The surface this minibinder covers is built mostly of β-strands, with a few loops alongside, and it mixes hydrophobic side chains with polar and charged ones. It belongs to the ribosome-associated translation inhibitor RaiA, from the Terrabacteria group.

Target sequence: MRINIRTKGSVKMSDNVKEHITKQVMELDKLFNESEHINVNVLCAEKGGKNSTEITIVLKQVILRSECKGDTLYAAINQAVDKIEQQLIRYKKKVNAFIKKREGISEYFQEKLEEKDQLEEKQETVRVKKVDLTLMSVDEAITQMELLDHKFYLFKNEENNNVAVVYKRDNGGYGLLESLE

The 92-residue starting binder: NNSNVRLSASDRRDALDALSEAIKILAVNKFLKDLAKFLRLYVRFAETPEEVIDMLEYLIDELEESDEDYSDLIRRYRRQIRRLRREIRRQQ

Structure prediction before any mutation:
Amino acid sequence: MRINIRTKGSVKMSDNVKEHITKQVMELDKLFNESEHINVNVLCAEKGGKNSTEITIVLKQVILRSECKGDTLYAAINQAVDKIEQQLIRYKKKVNAFIKKREGISEYFQEKLEEKDQLEEKQETVRVKKVDLTLMSVDEAITQMELLDHKFYLFKNEENNNVAVVYKRDNGGYGLLESLE
Amino acid sequence: NNSNVRLSASDRRDALDALSEAIKILAVNKFLKDLAKFLRLYVRFAETPEEVIDMLEYLIDELEESDEDYSDLIRRYRRQIRRLRREIRRQQ
């Protein structure tokens, strides 16, 4: 796990605060296996007399983000860590549920859509301006598109190593667009 | 297979919207080889020359805002826009 801590405005970043952030964020490591390389960006800011903490976790196919305000810097940090942990747990539950119900893809996607209000933080991840295209199957790409509540998903197709896009059709089902050579 | 793209009018619009968003992401990230591939698909699915012109103008703006020099690519896009505008005038 790599932790990058930044400040903005008049925030004072003491060694005690850095140690606290590192300790709290390192507890998230238990949600990942040892083969996962996780980048965590923490931004501590002060605006209008209020402290805020923004945590961004860059995962393979998704960016998770929390932002919390508090009366103290420690309160903002603790709340942001707690919220990002809850997002991680929900994300991993949805991925696991998909794996178990792969044969019933349409039923699975209906259940995911009904949990839409738990994905409000993922709106920030929909605007993916800095993305590495990941090699995956078309079925995996469809799964990622549905998990992110997107109408399209850009990826590299593992069958031919070409950039492709999957998209939702208005009349139901999915489309695949791929340009070879 | 990816080359079998026979679409209804509704499916064509869905495909075009997906292509438009994909092209924008590829342009921002400067994946220019993949951008060129998807732009060719966009030209194939576009319903009007104006849609292609609009996309090319967007791409020029994005490339001009970059610190890197894309003048050769921008020149090619501008040449394509001029050709499309001549085509529009011939039909009017």

All structures and binding effects here are computed, not measured. Each mutant is made from the best design so far, called the reference, and compared with it. Mutations are always in the binder.

## Mutant 1: D11L, L19K

In the D11L/L19K mutant, predicted recognition of the target is poorer. Helix 2 loses an acid at one position and trades a hydrophobic side chain for a positive charge at the other. Neither the start nor the mutant docks reliably, so contacts cannot explain the result. The start remains the reference.

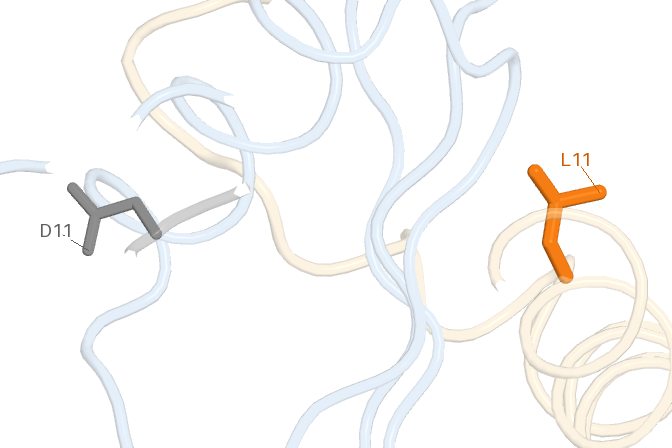
D11L, with no target residue near enough to draw; in the close-ups, old side chains are gray, new ones orange and target residues blue. Here and below, any dashes link polar atoms that lie close in one sampled model; the text goes by what most predictions agree on, which may be fewer bonds.

## Mutant 2: N2S, L7V, L19G

Our model estimates that N2S, L7V and L19G together diminish binding. Again there is no dependable pose to interpret. Glycine tends to destabilize helices and could disturb helix 2, but the three effects cannot be separated. None is kept.

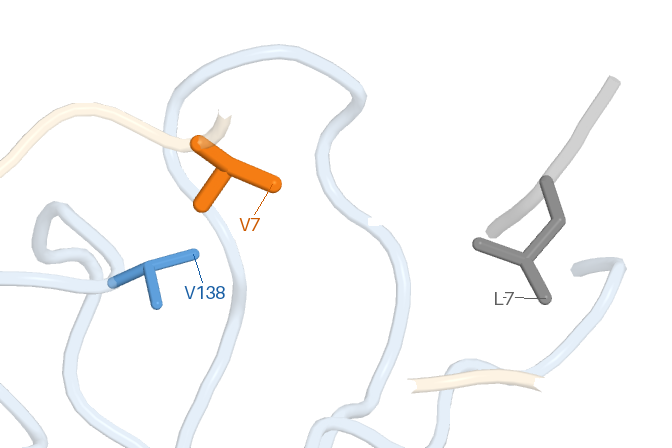
L7V, shown with target V138.

## Mutant 3: F31M

The F31M mutant is predicted to bind neither more strongly nor more weakly than the reference. A flexible hydrophobic side chain replaces an aromatic one in a loop, and the binder's placement stays uncertain. F31 is retained.

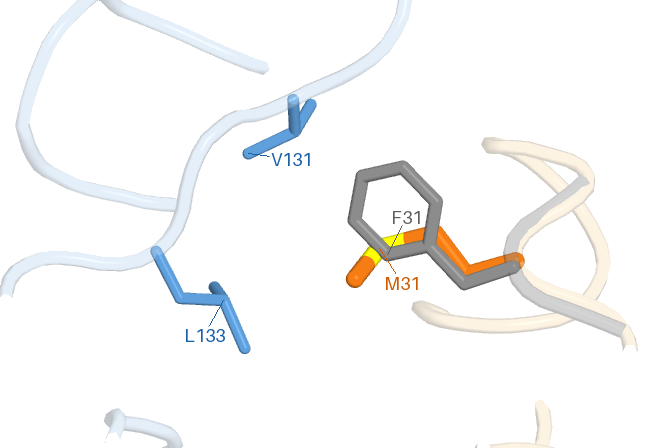
F31M, shown with target V131 and L133.

## Mutant 4: F38L

The F38L mutant's affinity is estimated to be higher than that of the reference. The binder now settles into a credible pose, with L38 in helix 3 resting against target V163. Leucine is still hydrophobic but smaller than phenylalanine, and probably fits this spot more easily than a ring. This becomes the reference.

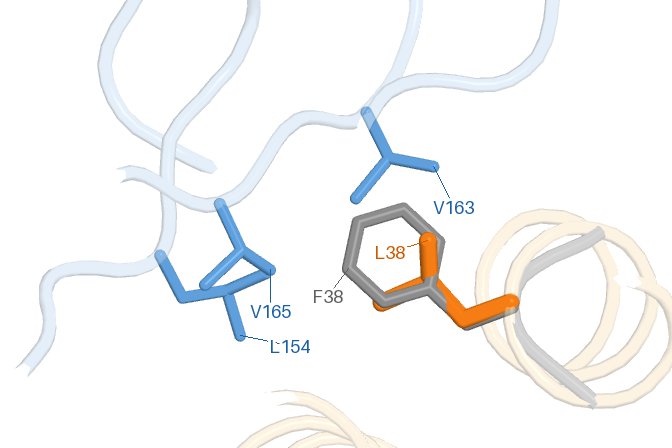
F38L, shown with target L154, V163 and V165.

## Mutant 5: D14N, K37R

What is modeled here is D14N with K37R, and the pair appears to leave binding unaffected. In helix 2, N14 keeps the packing on target Y167 and a hydrogen bond to target D170, without the aspartate's charge repulsion. However, the pose shifts and binder D11 comes close to D170, hydrogen-bonding to its backbone.

In helix 3, R37 keeps the lysine's contacts with target N162 and V163, but loses target S179 and approaches the positive target K156. Gains and losses may cancel. Neither mutation is carried forward.

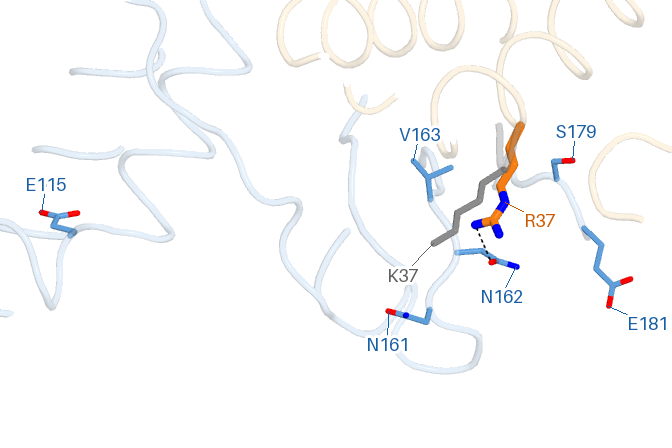
K37R, shown with target residues including N162, V163 and S179.

## Mutant 6: E21S, N29Y

With E21S and N29Y in place, predicted binding rises. Both are in helix 2. S21 lies against target F152 as the glutamate did, but without a charge beside the ring. N29 only grazed target K129, whereas Y29 packs against target K60 and V131.

The pose also shifts, bringing binder I25 onto target V58 and I63. Broader nonpolar contact is a plausible reason for the gain, though neither mutation can be credited alone. Both join the reference.

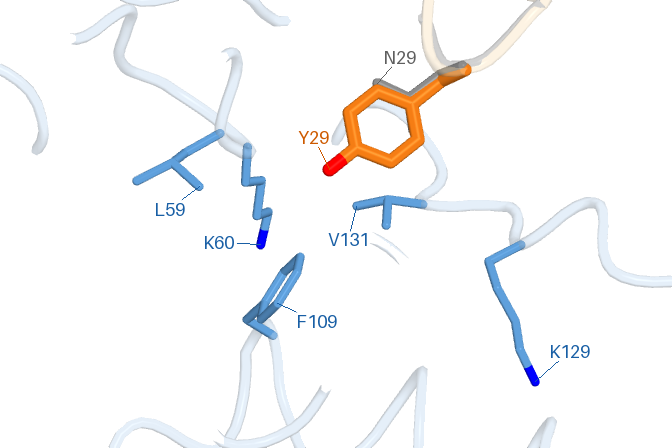
N29Y, shown with target residues including K60, K129 and V131.

## Mutant 7: R6N, L7M, A9P

In the R6N/L7M/A9P mutant, predicted recognition of the target is better. Binder positions 6 and 9 make no lasting target contact before or after, and M7, in the loop leading into helix 2, merely brushes target Y167. The contacts hardly account for the improvement. All three mutations are kept.

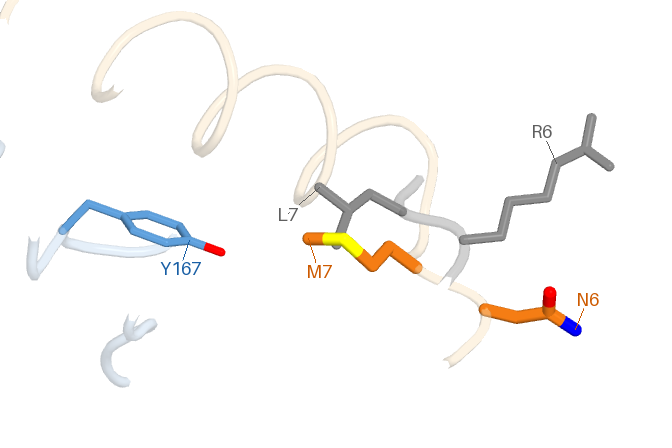
L7M and R6N, shown with target Y167.

## Mutant 8: F31N, E65S

Our model estimates that F31N and E65S together boost binding. In the loop, F31 packed against target V131, D132 and L133, while N31 only skims the last two. In helix 4, E65 had just a glancing contact with target R6. S65 packs on target R2, bonds to it through a backbone hydrogen bond, and also hydrogen-bonds to target N39.

Binder K24 also loses an unfavorable approach to target R65. The new polar contacts may outweigh the lost packing, but the mutations are not tested separately. This is the new reference.

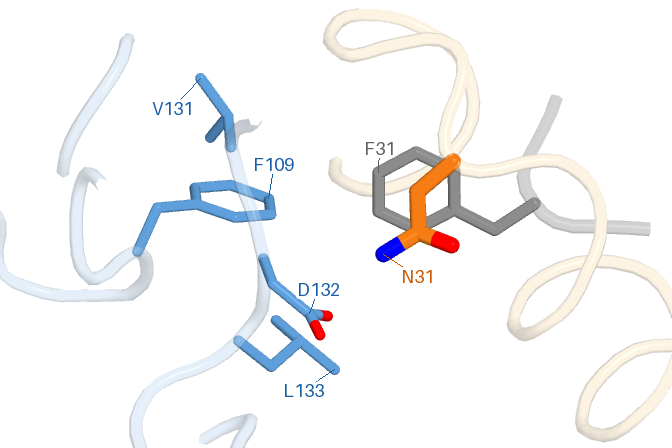
F31N, shown with target F109, V131, D132 and L133.

## Mutant 9: Y29A, L38H

The Y29A/L38H mutant is predicted to be by far the weaker binder, and it no longer has a reliable pose. In the reference, Y29 packs on target K60 and F109, and L38 on target V163. Alanine removes the ring, and histidine puts a polar ring where an aliphatic group met a valine. Either could be responsible, and both are dropped.

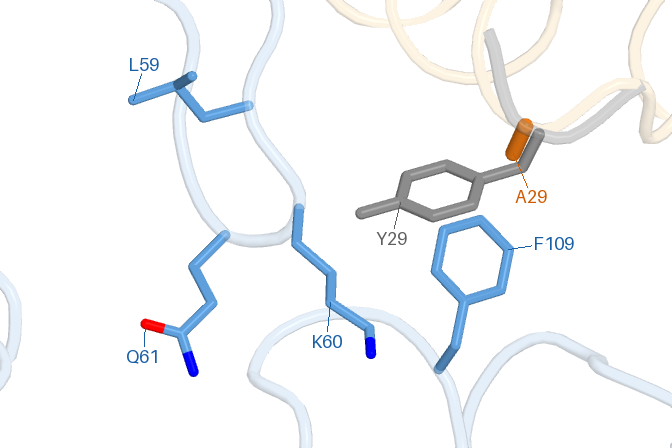
Y29A, shown with target L59, K60, Q61 and F109.

## Mutant 10: E62L

The E62L mutant's affinity is estimated to be lower than that of the reference. E62, in helix 4, packs against target N39 and hydrogen-bonds to it, while leucine makes no steady contact. Binder V28 picks up contact with N39, but the salt bridge from binder R40 to target E181 disappears. The position seems to need a hydrogen-bonding partner for the asparagine, so E62 stays.

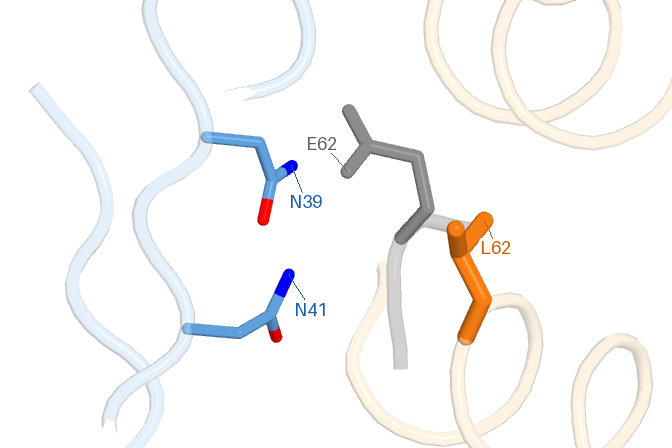
E62L, shown with target N39 and N41.

## Mutant 11: N1W, V28I

What is modeled here is N1W with V28I, and the pair appears to impair binding. Binder position 1 has no stable target contact either way. In helix 2, V28 sits on target V58, but the larger I28 meets the more polar target N41 and T56, leaving V58 to binder Y29.

Binder K24 gains a salt bridge to target E54 while nearing the like-charged target R65. Isoleucine may be a poorer fit, although an effect of the tryptophan cannot be excluded. The reference stands.

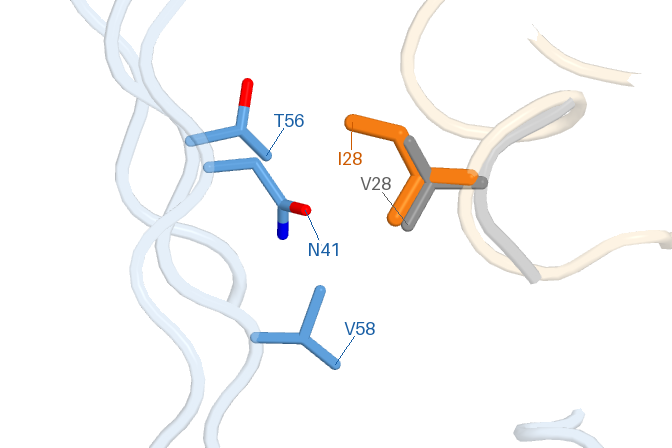
V28I, shown with target N41, T56 and V58.

## Mutant 12: D11S, D34I, E62R

With D11S, D34I and E62R in place, predicted binding falls sharply, and the model can no longer place the binder with confidence. Three acids go at once: D11, salt-bridged to target R169; D34, salt-bridged to target K156; and E62, hydrogen-bonded to target N39. Losing polar anchors on three helices probably explains the drop, though the share of each is unknown. None of the mutations is kept.

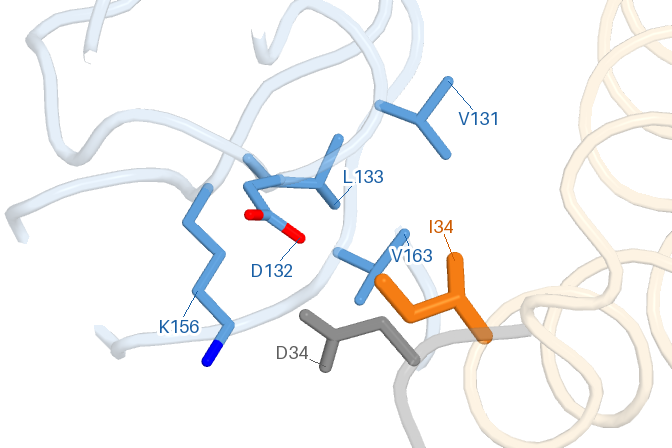
D34I, shown with target residues including D132, K156 and V163.

## Mutant 13: Y58E

In the Y58E mutant, predicted recognition of the target is much poorer. Y58, in helix 4, both packs on target N41 and hydrogen-bonds to it. Glutamate holds no steady contact, and a new backbone hydrogen bond between binder Y29 and target V131 does not compensate. The tyrosine's reach and flat ring likely matter, since glutamate can also accept hydrogen bonds. Y58 stays.

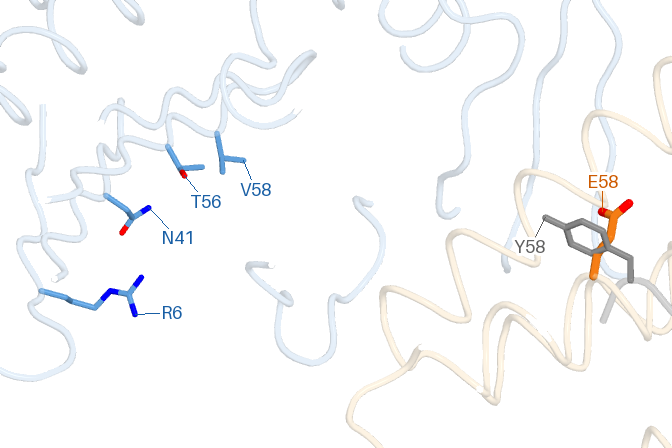
Y58E, shown with target R6, N41, T56 and V58.

## Mutant 14: D34E, R40L

Our model estimates that D34E and R40L together greatly diminish binding. Both are in helix 3. E34 keeps the aspartate's salt bridge to target K156 and packing on target V163, and escapes its closeness to the acidic target D132. L40 loses the arginine's salt bridge to target E181 and finds nothing in its place.

Elsewhere, binder N31 gains contact with target K130, while binder L26 comes off target L133. The lost salt bridge is a natural suspect, but the longer E34 could also disturb the packing. Both mutations are dropped.

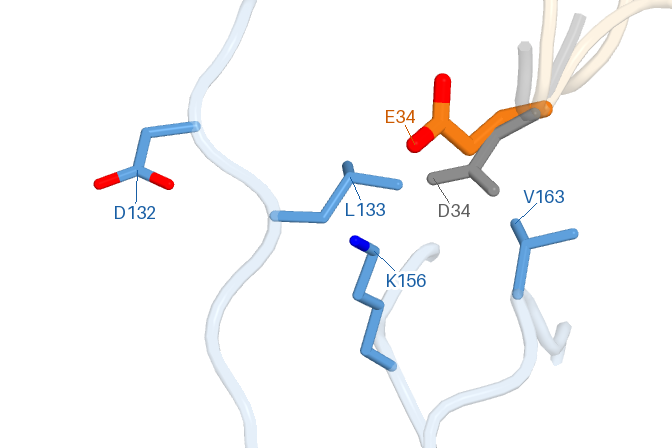
D34E, shown with target D132, L133, K156 and V163.

## Mutant 15: D14Q, Y29F

The D14Q/Y29F mutant is predicted to be the weaker binder. Q14 keeps the aspartate's contacts with target Y167 and D170, sheds the repulsion, and adds packing on target R169 and hydrogen bonds to target D170 and the backbone of target K168. F29, lacking the hydroxyl, stays on target K60 but exchanges target F109 for L59 and V131.

Binder D11 gains contacts with target Y167 and R169, and binder I25 with target V62. These mostly favorable-looking changes do not explain the decline. The reference is unchanged.

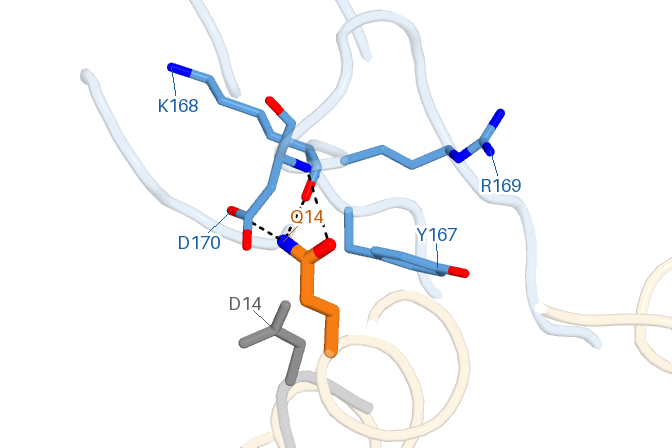
D14Q, shown with target Y167, K168, R169 and D170.

## What this target wants

The best design overall is mutant 8, carrying R6N, L7M, A9P, E21S, N29Y, F31N, F38L and E65S. It has a confidently modeled interface and is predicted to bind far better than the start.

Final sequence: NNSNVNMSPSDRRDALDALSSAIKILAVYKNLKDLAKLLRLYVRFAETPEEVIDMLEYLIDELESSDEDYSDLIRRYRRQIRRLRREIRRQQ

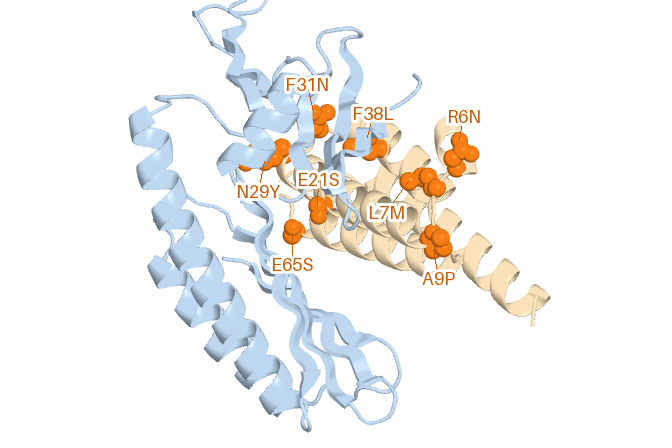
The final complex, with the target pale blue, the binder pale orange and side chains that differ from the start as orange spheres.

The predictions favor a largely nonpolar face on binder helix 2. A15, A18 and L19 cover target Y167 and L177, while S21, A22, I25 and L26 cover target F152, L154 and nearby hydrophobic residues. Binder V28 meets target V58, and Y29 lies on target K60 and F109. In helix 3, position 38 favors leucine over phenylalanine against target V163.

Around that core, the favored design pairs binder acids with target bases: D11 with R169, D34 with K156, D54 with K8 and D61 with R6, the last two untested by mutation. Binder R40 pairs with target E181. Helix 4 supplies hydrogen-bonding side chains, with Y58 facing target N41, and E62 and the small S65 facing target N39.

The clearest changes to avoid, by these predictions, are glutamate at 58 and leucine at 62. Combined mutations also argue against stripping the charged anchors, or removing the ring at 29 while making 38 polar. Relieving the like-charge contacts at binder 14 or 34 brings no predicted gain in the combinations tried.